The target was an HTH asnC-type domain-containing protein from Candidatus Marsarchaeota.

Target sequence: MELSELDLKILRELQVNARISKKALSERLKVSPVTVSMHIDKLVKSGVIEKFATIINPDVFGFTIEALIEVSVQGGHIVEVEQTLAKYPNVYAVFDVTGDTDVIILARFRTREELSSFVKGMLSNPNILRTNTRLILMDIKRSLDIPLPEEPSHRRSKRSVPEAQEDAEVSRR

Starting nanobody (VHH), numbered sequentially along the chain: QLQLVESGGGLVQAGGSMRLSCAASRNIIDFSVGWHRQAPGKQRELVAKIYRGVIGYADSVKGRFTISRDNTKNTVYLQMNSLKVEDTAVYYCAALDPDSLEDYWGQGTQVTVSS

In silico complex, binder last:
Amino acid sequence: MELSELDLKILRELQVNARISKKALSERLKVSPVTVSMHIDKLVKSGVIEKFATIINPDVFGFTIEALIEVSVQGGHIVEVEQTLAKYPNVYAVFDVTGDTDVIILARFRTREELSSFVKGMLSNPNILRTNTRLILMDIKRSLDIPLPEEPSHRRSKRSVPEAQEDAEVSRR
Amino acid sequence: QLQLVESGGGLVQAGGSMRLSCAASRNIIDFSVGWHRQAPGKQRELVAKIYRGVIGYADSVKGRFTISRDNTKNTVYLQMNSLKVEDTAVYYCAALDPDSLEDYWGQGTQVTVSS
């Protein structure tokens, strides 16, 4: 996928304010609103823009307890456990990770009792061997932005290395 | 405040059996209790877990080790059968209170398996 300089400018503006009007965006970038619309439609259709999403302040609804939970899983059951954990509404991220812990999850709760009940539920799974809960005391930075290049990206042959072996090791967990 | 004391370790020949005990200073019926081990120069690894009626084992010990508990004695056991030299380690008992999220560790007991 080759992105134009205009595409990058649009993406940078949308990361600042995804609700910017096509008119305001066209004025900032000095192109027609039709041109802006066509570029955004192409970025969405091509998958460069995956979706537009609303981020809600969880404190407004009492979700004031946030935790990072490390989960150790019985060998051969990591994918099953991850898929189970991903179904809980309180869990908003599930990561298959390297190292001594198999899975890391991020979750929000309204009370310490909700968190405790969730941990008890995990411990009642025979494939979950250990949990380690870290309460998140403060969000210093929480961003979905990526650093966009100043110039259009060019196709590069950076995938000639044997990264395939890493994928095979992860799948055996 | 919870204190855990492991006992039952020692020297055993390969193929032998040994039973470890983890005595708790108070009631641990609602705790998740696990056995961990650390061989010299290696990272500590979980061996077995018991939470209420739910039991889990690491693959390396499955079928050879059995975790159990006696709630009237506040004690958790690890029965180790068909011991291998690779089972040589310091074995630790750890208990997690899922209500407080506090984690408690014993001081460990040495298990040495000779060939």

All structures and binding outcomes here were computed, and none was measured.

## Variant 1: Ser32 to Met

Versus the starting design, Ser32 to Met in CDR1 was predicted to bind much worse. The small serine had rested against target Leu123, and the methionine variant could not be placed reliably on the target. There may have been too little room for the longer side chain.

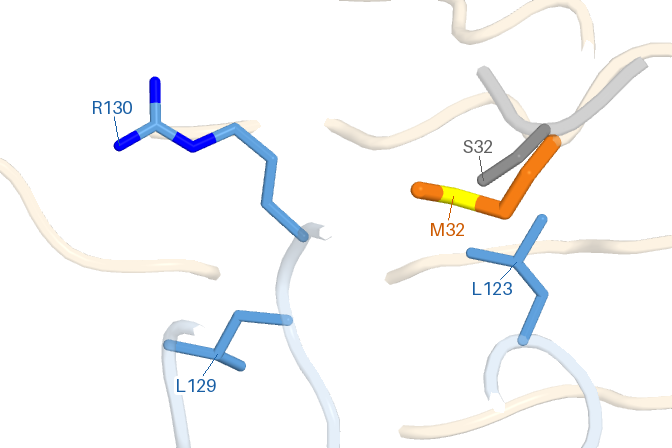
Ser32 to Met near target Leu123, Leu129 and Arg130, with the old side chain gray, the new one orange and target residues blue. Dashes in these pictures mark polar contacts in a single prediction; the text counts only contacts that most of the models share.

## Variant 2: Asp99 to His

The predicted change in binding for Asp99 to His in CDR3 was a large decrease. The aspartate had formed a hydrogen bond with target Ser116 and a salt bridge with Lys120 on the same helix. No dependable complex emerged with histidine, which is bulkier and lacks the negative charge that pairs with lysine.

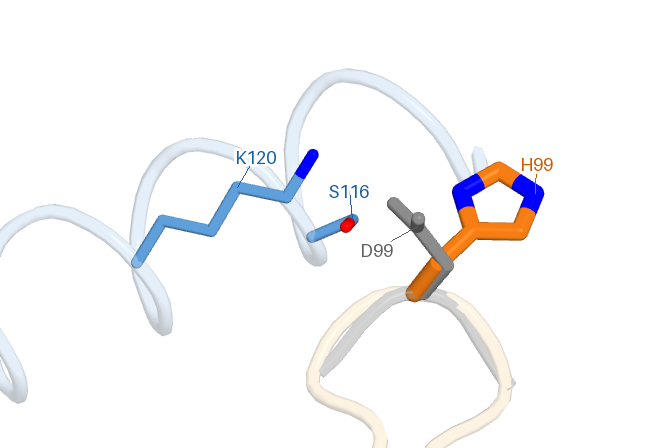
Asp99 to His, with target Ser116 and Lys120.

## Variant 3: Val54 to Thr

Val54 to Thr in CDR2 appeared to favor predicted binding, and this variant became the current lead. Like valine, threonine packed against target Ser124 and Pro126, but it also hydrogen-bonded to the Ser124 backbone. It offers a hydroxyl in nearly the same shape, although the new bond was only a possible reason for the gain.

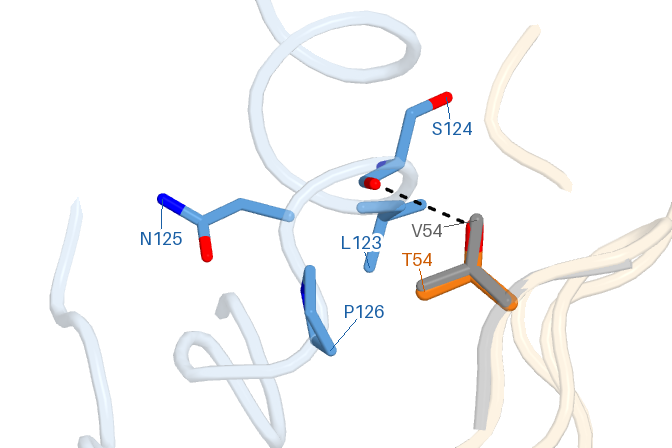
Val54 to Thr, with target Leu123, Ser124, Asn125 and Pro126.

## Variant 4: Asp103 to Glu

Compared with the current lead, Asp103 to Glu in CDR3 was predicted to bind better, and it was kept. Both acids formed a salt bridge with target Arg130, so the contacts alone did not explain the improvement. Glutamate's extra methylene may have let it reach the arginine more comfortably.

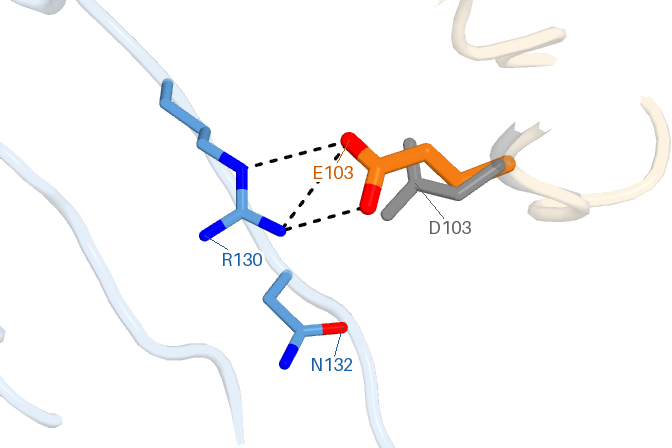
Asp103 to Glu, with target Arg130 and Asn132.

## Variant 5: Thr54 to Gln

The computed effect of Thr54 to Gln was a large drop in binding. Threonine had fitted against target Ser124 and Pro126 while bonding to the Ser124 backbone, whereas the glutamine variant had no trustworthy placement. A longer, more flexible side chain probably suited this close approach poorly, despite being polar.

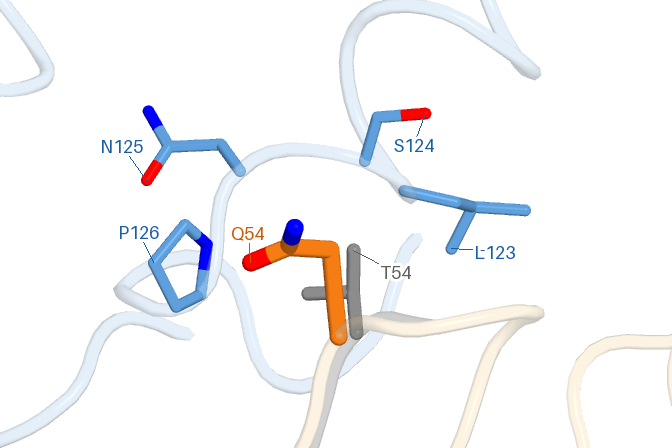
Thr54 to Gln, with target Leu123, Ser124, Asn125 and Pro126.

## Variant 6: Asp99 to Gly

Placed in the current lead, Asp99 to Gly looked highly unfavorable to modelled binding. The salt bridge to target Lys120 disappeared, and glycine only grazed target Arg112 and Ser116. Binder Pro98 gained packing against target Val119, apparently too little to offset the lost charge pair and perhaps a looser CDR3.

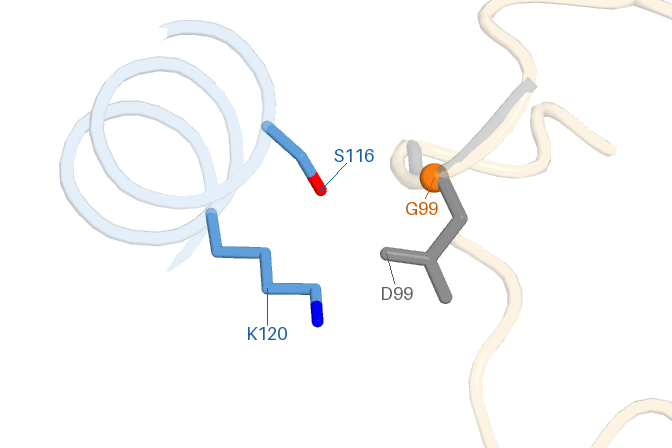
Asp99 to Gly, with target Ser116 and Lys120.

## Variant 7: Lys49 to Ile

Against the current lead, Lys49 to Ile in CDR2 was expected to bind far worse. Lysine had hydrogen-bonded to the target backbone at Leu123, Asn125 and Ile128 while lying against Leu129. The variant gave no reliable bound structure, plausibly because isoleucine is shorter and its side chain cannot donate hydrogen bonds to backbone carbonyls.

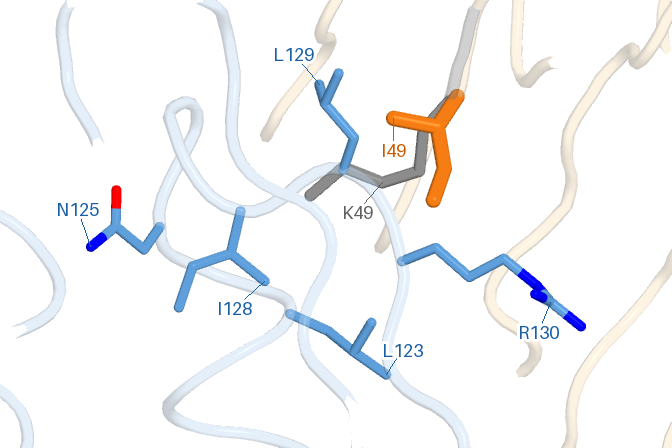
Lys49 to Ile laid onto the earlier design's pose, with target Leu123, Asn125, Ile128, Leu129 and Arg130.

## Variant 8: Arg52 to Asn

For Arg52 to Asn in CDR2, the predicted change in binding was an increase, so it joined Thr54 and Glu103 in the current lead. Neither residue made a consistent contact with the target. An indirect effect on loop shape or overall charge was possible, but the contacts offered no explanation.

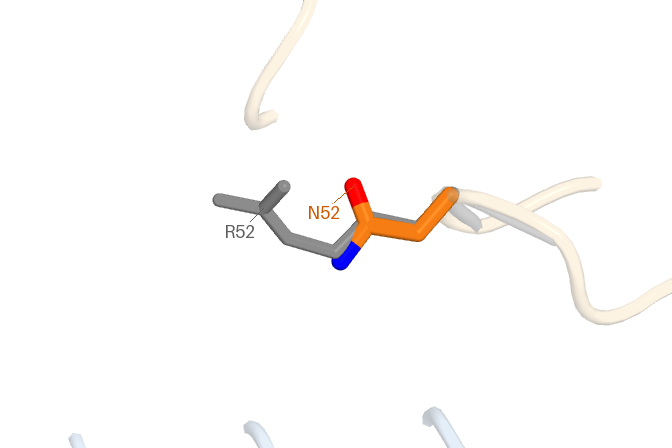
Arg52 to Asn, with no target residue close enough to be drawn.

## Variant 9: Lys49 to Met

Lys49 to Met seemed very damaging to the current lead's predicted binding. Lysine had bonded to the backbone of target Leu123 and Ile128 and packed against Leu129, while the methionine variant's position was uncertain. Methionine roughly mimics lysine's long, flexible stem, which suggested that the missing amino group was what mattered.

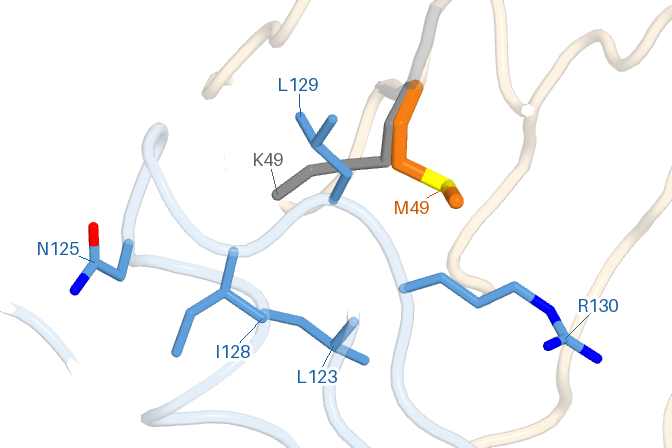
Lys49 to Met laid onto the earlier design's pose, with target Leu123, Asn125, Ile128, Leu129 and Arg130.

## Variant 10: Thr54 to Val

Versus the current lead, Thr54 to Val was predicted to bind about equally well, and threonine stayed. The reversion removed the hydrogen bond to the target Ser124 backbone but preserved packing with Ser124 and Pro126. Threonine's earlier advantage was therefore not evident with binder Glu103 and Asn52 present. Compact shape may have mattered more than the hydroxyl.

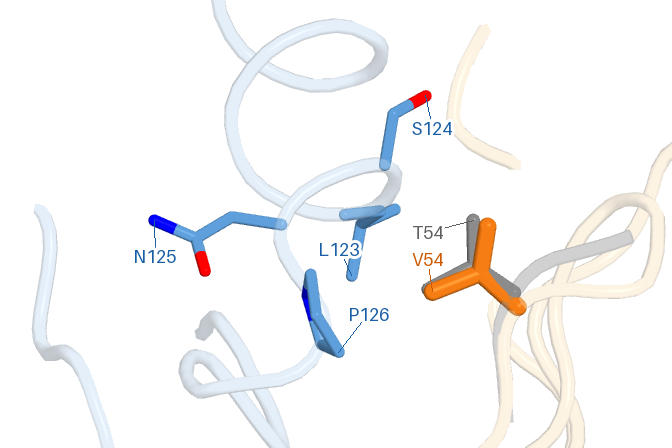
Thr54 to Val, with target Leu123, Ser124, Asn125 and Pro126.

## Variant 11: Asp99 to Ala

The modelled result of Asp99 to Ala was a steep decrease in binding. Aspartate had paired with target Lys120, hydrogen-bonded to Ser116 and used its own backbone to bond with Arg112. Alanine merely brushed Arg112 and Ser116, though binder Pro98 picked up contact with target Leu123. Since histidine, glycine and alanine all fared badly, loss of the carboxylate was the likeliest common cause.

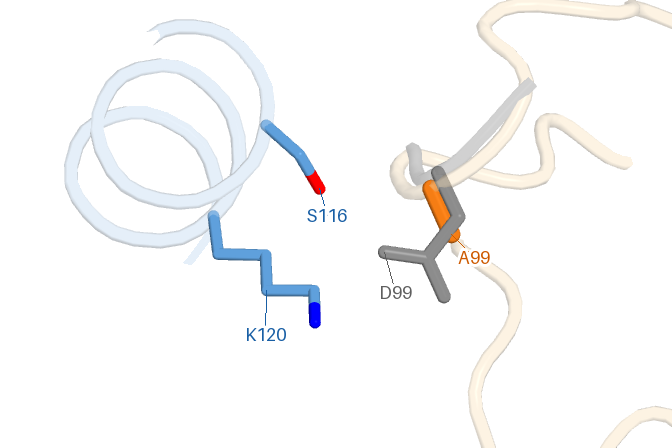
Asp99 to Ala, with target Ser116 and Lys120.

## Variant 12: Ile55 to Leu

In the current lead, Ile55 to Leu in CDR2 seemed inconsequential for predicted binding, and it was not adopted. Both side chains only skimmed target Pro126. Swapping similar hydrophobic residues at such a marginal contact presumably changed little.

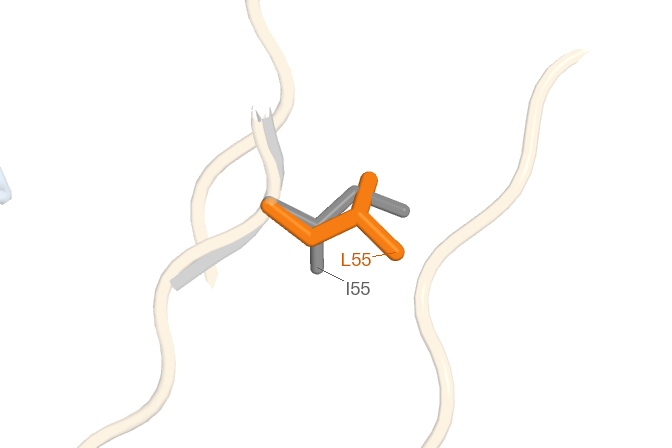
Ile55 to Leu, with no target residue near enough to be shown.

## Variant 13: Ser32 to Asp

Relative to the current lead, Ser32 to Asp was computed to bind about as well, so serine remained. Aspartate kept the contact with target Leu123. Elsewhere, binder Leu46 lost its packing with target Arg130, binder Lys49 its bond to the target Ile128 backbone, and binder Asp99 its backbone bond to target Arg112, all without an evident net cost. Together with the methionine result, this suggested that size mattered more than charge at position 32.

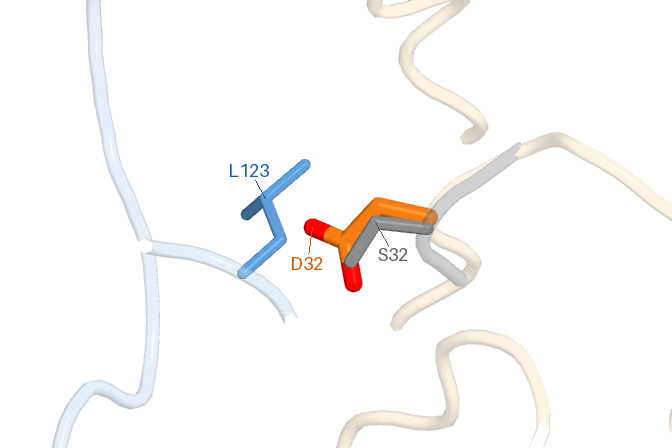
Ser32 to Asp, with target Leu123.

## Variant 14: Tyr51 to Arg

The predicted change for Tyr51 to Arg in CDR2 was a large loss of binding. Tyrosine had lain against target Lys120 and Leu123, and no convincing complex was obtained with arginine. The mutation probably gave up useful aromatic packing while bringing a positive charge close to the target's lysine.

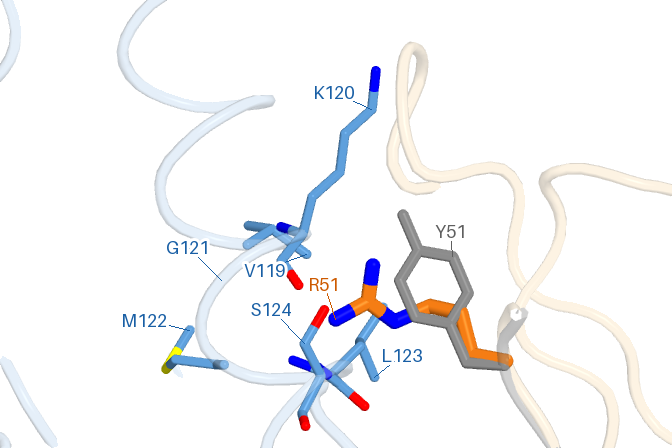
Tyr51 to Arg laid onto the earlier design's pose, with target residues Val119 through Ser124.

## Variant 15: Leu96 to Trp

Introduced into the current lead, Leu96 to Trp in CDR3 appeared strongly unfavorable to computed binding. Leucine had made only glancing contact with target Leu123 and Thr131, and the tryptophan variant could not be positioned with confidence. Light contact need not mean spare room, and the large indole may have crowded the interface or distorted the loop.

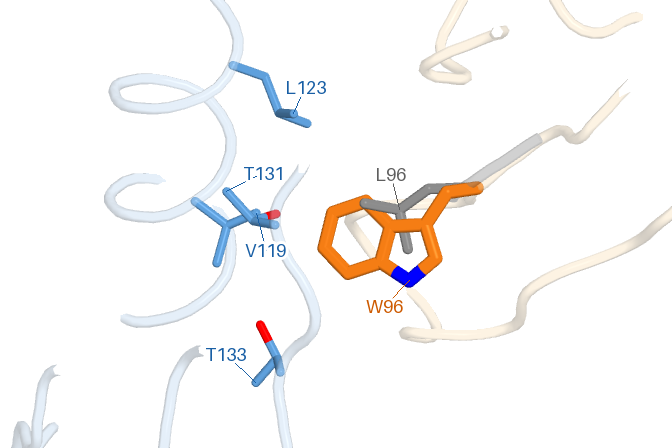
Leu96 to Trp, with target Val119, Leu123, Thr131 and Thr133.

## The best design and what the predictions favored

The best design carried Val54 to Thr, Asp103 to Glu and Arg52 to Asn. It was predicted to bind far better than the start, with moderate confidence in the modelled interface.

Final sequence: QLQLVESGGGLVQAGGSMRLSCAASRNIIDFSVGWHRQAPGKQRELVAKIYNGTIGYADSVKGRFTISRDNTKNTVYLQMNSLKVEDTAVYYCAALDPDSLEEYWGQGTQVTVSS

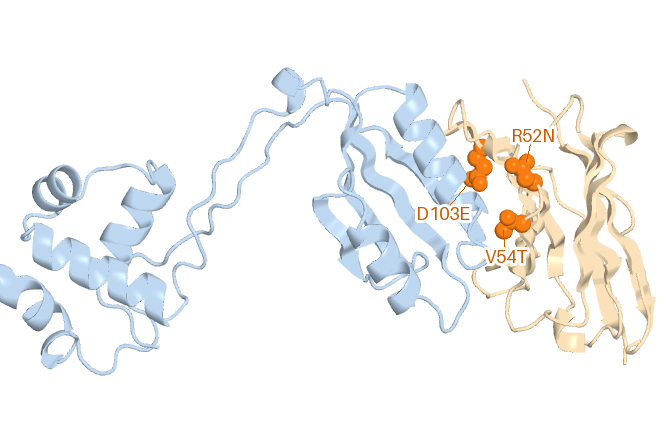
The whole final complex, with the target pale blue, the binder pale orange and side chains that differ from the start as orange spheres.

The predictions favored a binder with acids facing the target's basic residues: Asp99 against Lys120, and glutamate over aspartate at 103 against Arg130. They also favored binder Lys49, whose amino group could bond to the target backbone at Leu123 and Ile128, and the aromatic Tyr51 against target Lys120 and Leu123. Compact residues suited binder positions 32 (serine or aspartate) and 54 (threonine or valine), and asparagine was preferred to arginine at 52 for reasons that remained unclear.

Other modelled contacts were never tested by mutation. Binder Leu101 packed against target Leu115, Val119 and Thr133, and binder Leu46 against target Leu129 and Arg130. The backbones of binder Pro98 and Ser100 bonded to target Ser116 and Arg112 respectively, while binder Tyr57 and Asp59 hydrogen-bonded to target Gln74.

The changes to avoid in the binder, according to the predictions, were removing the acid at 99, making 49 hydrophobic, replacing the ring at 51 with arginine, and putting long or bulky side chains at 32, 54 or 96.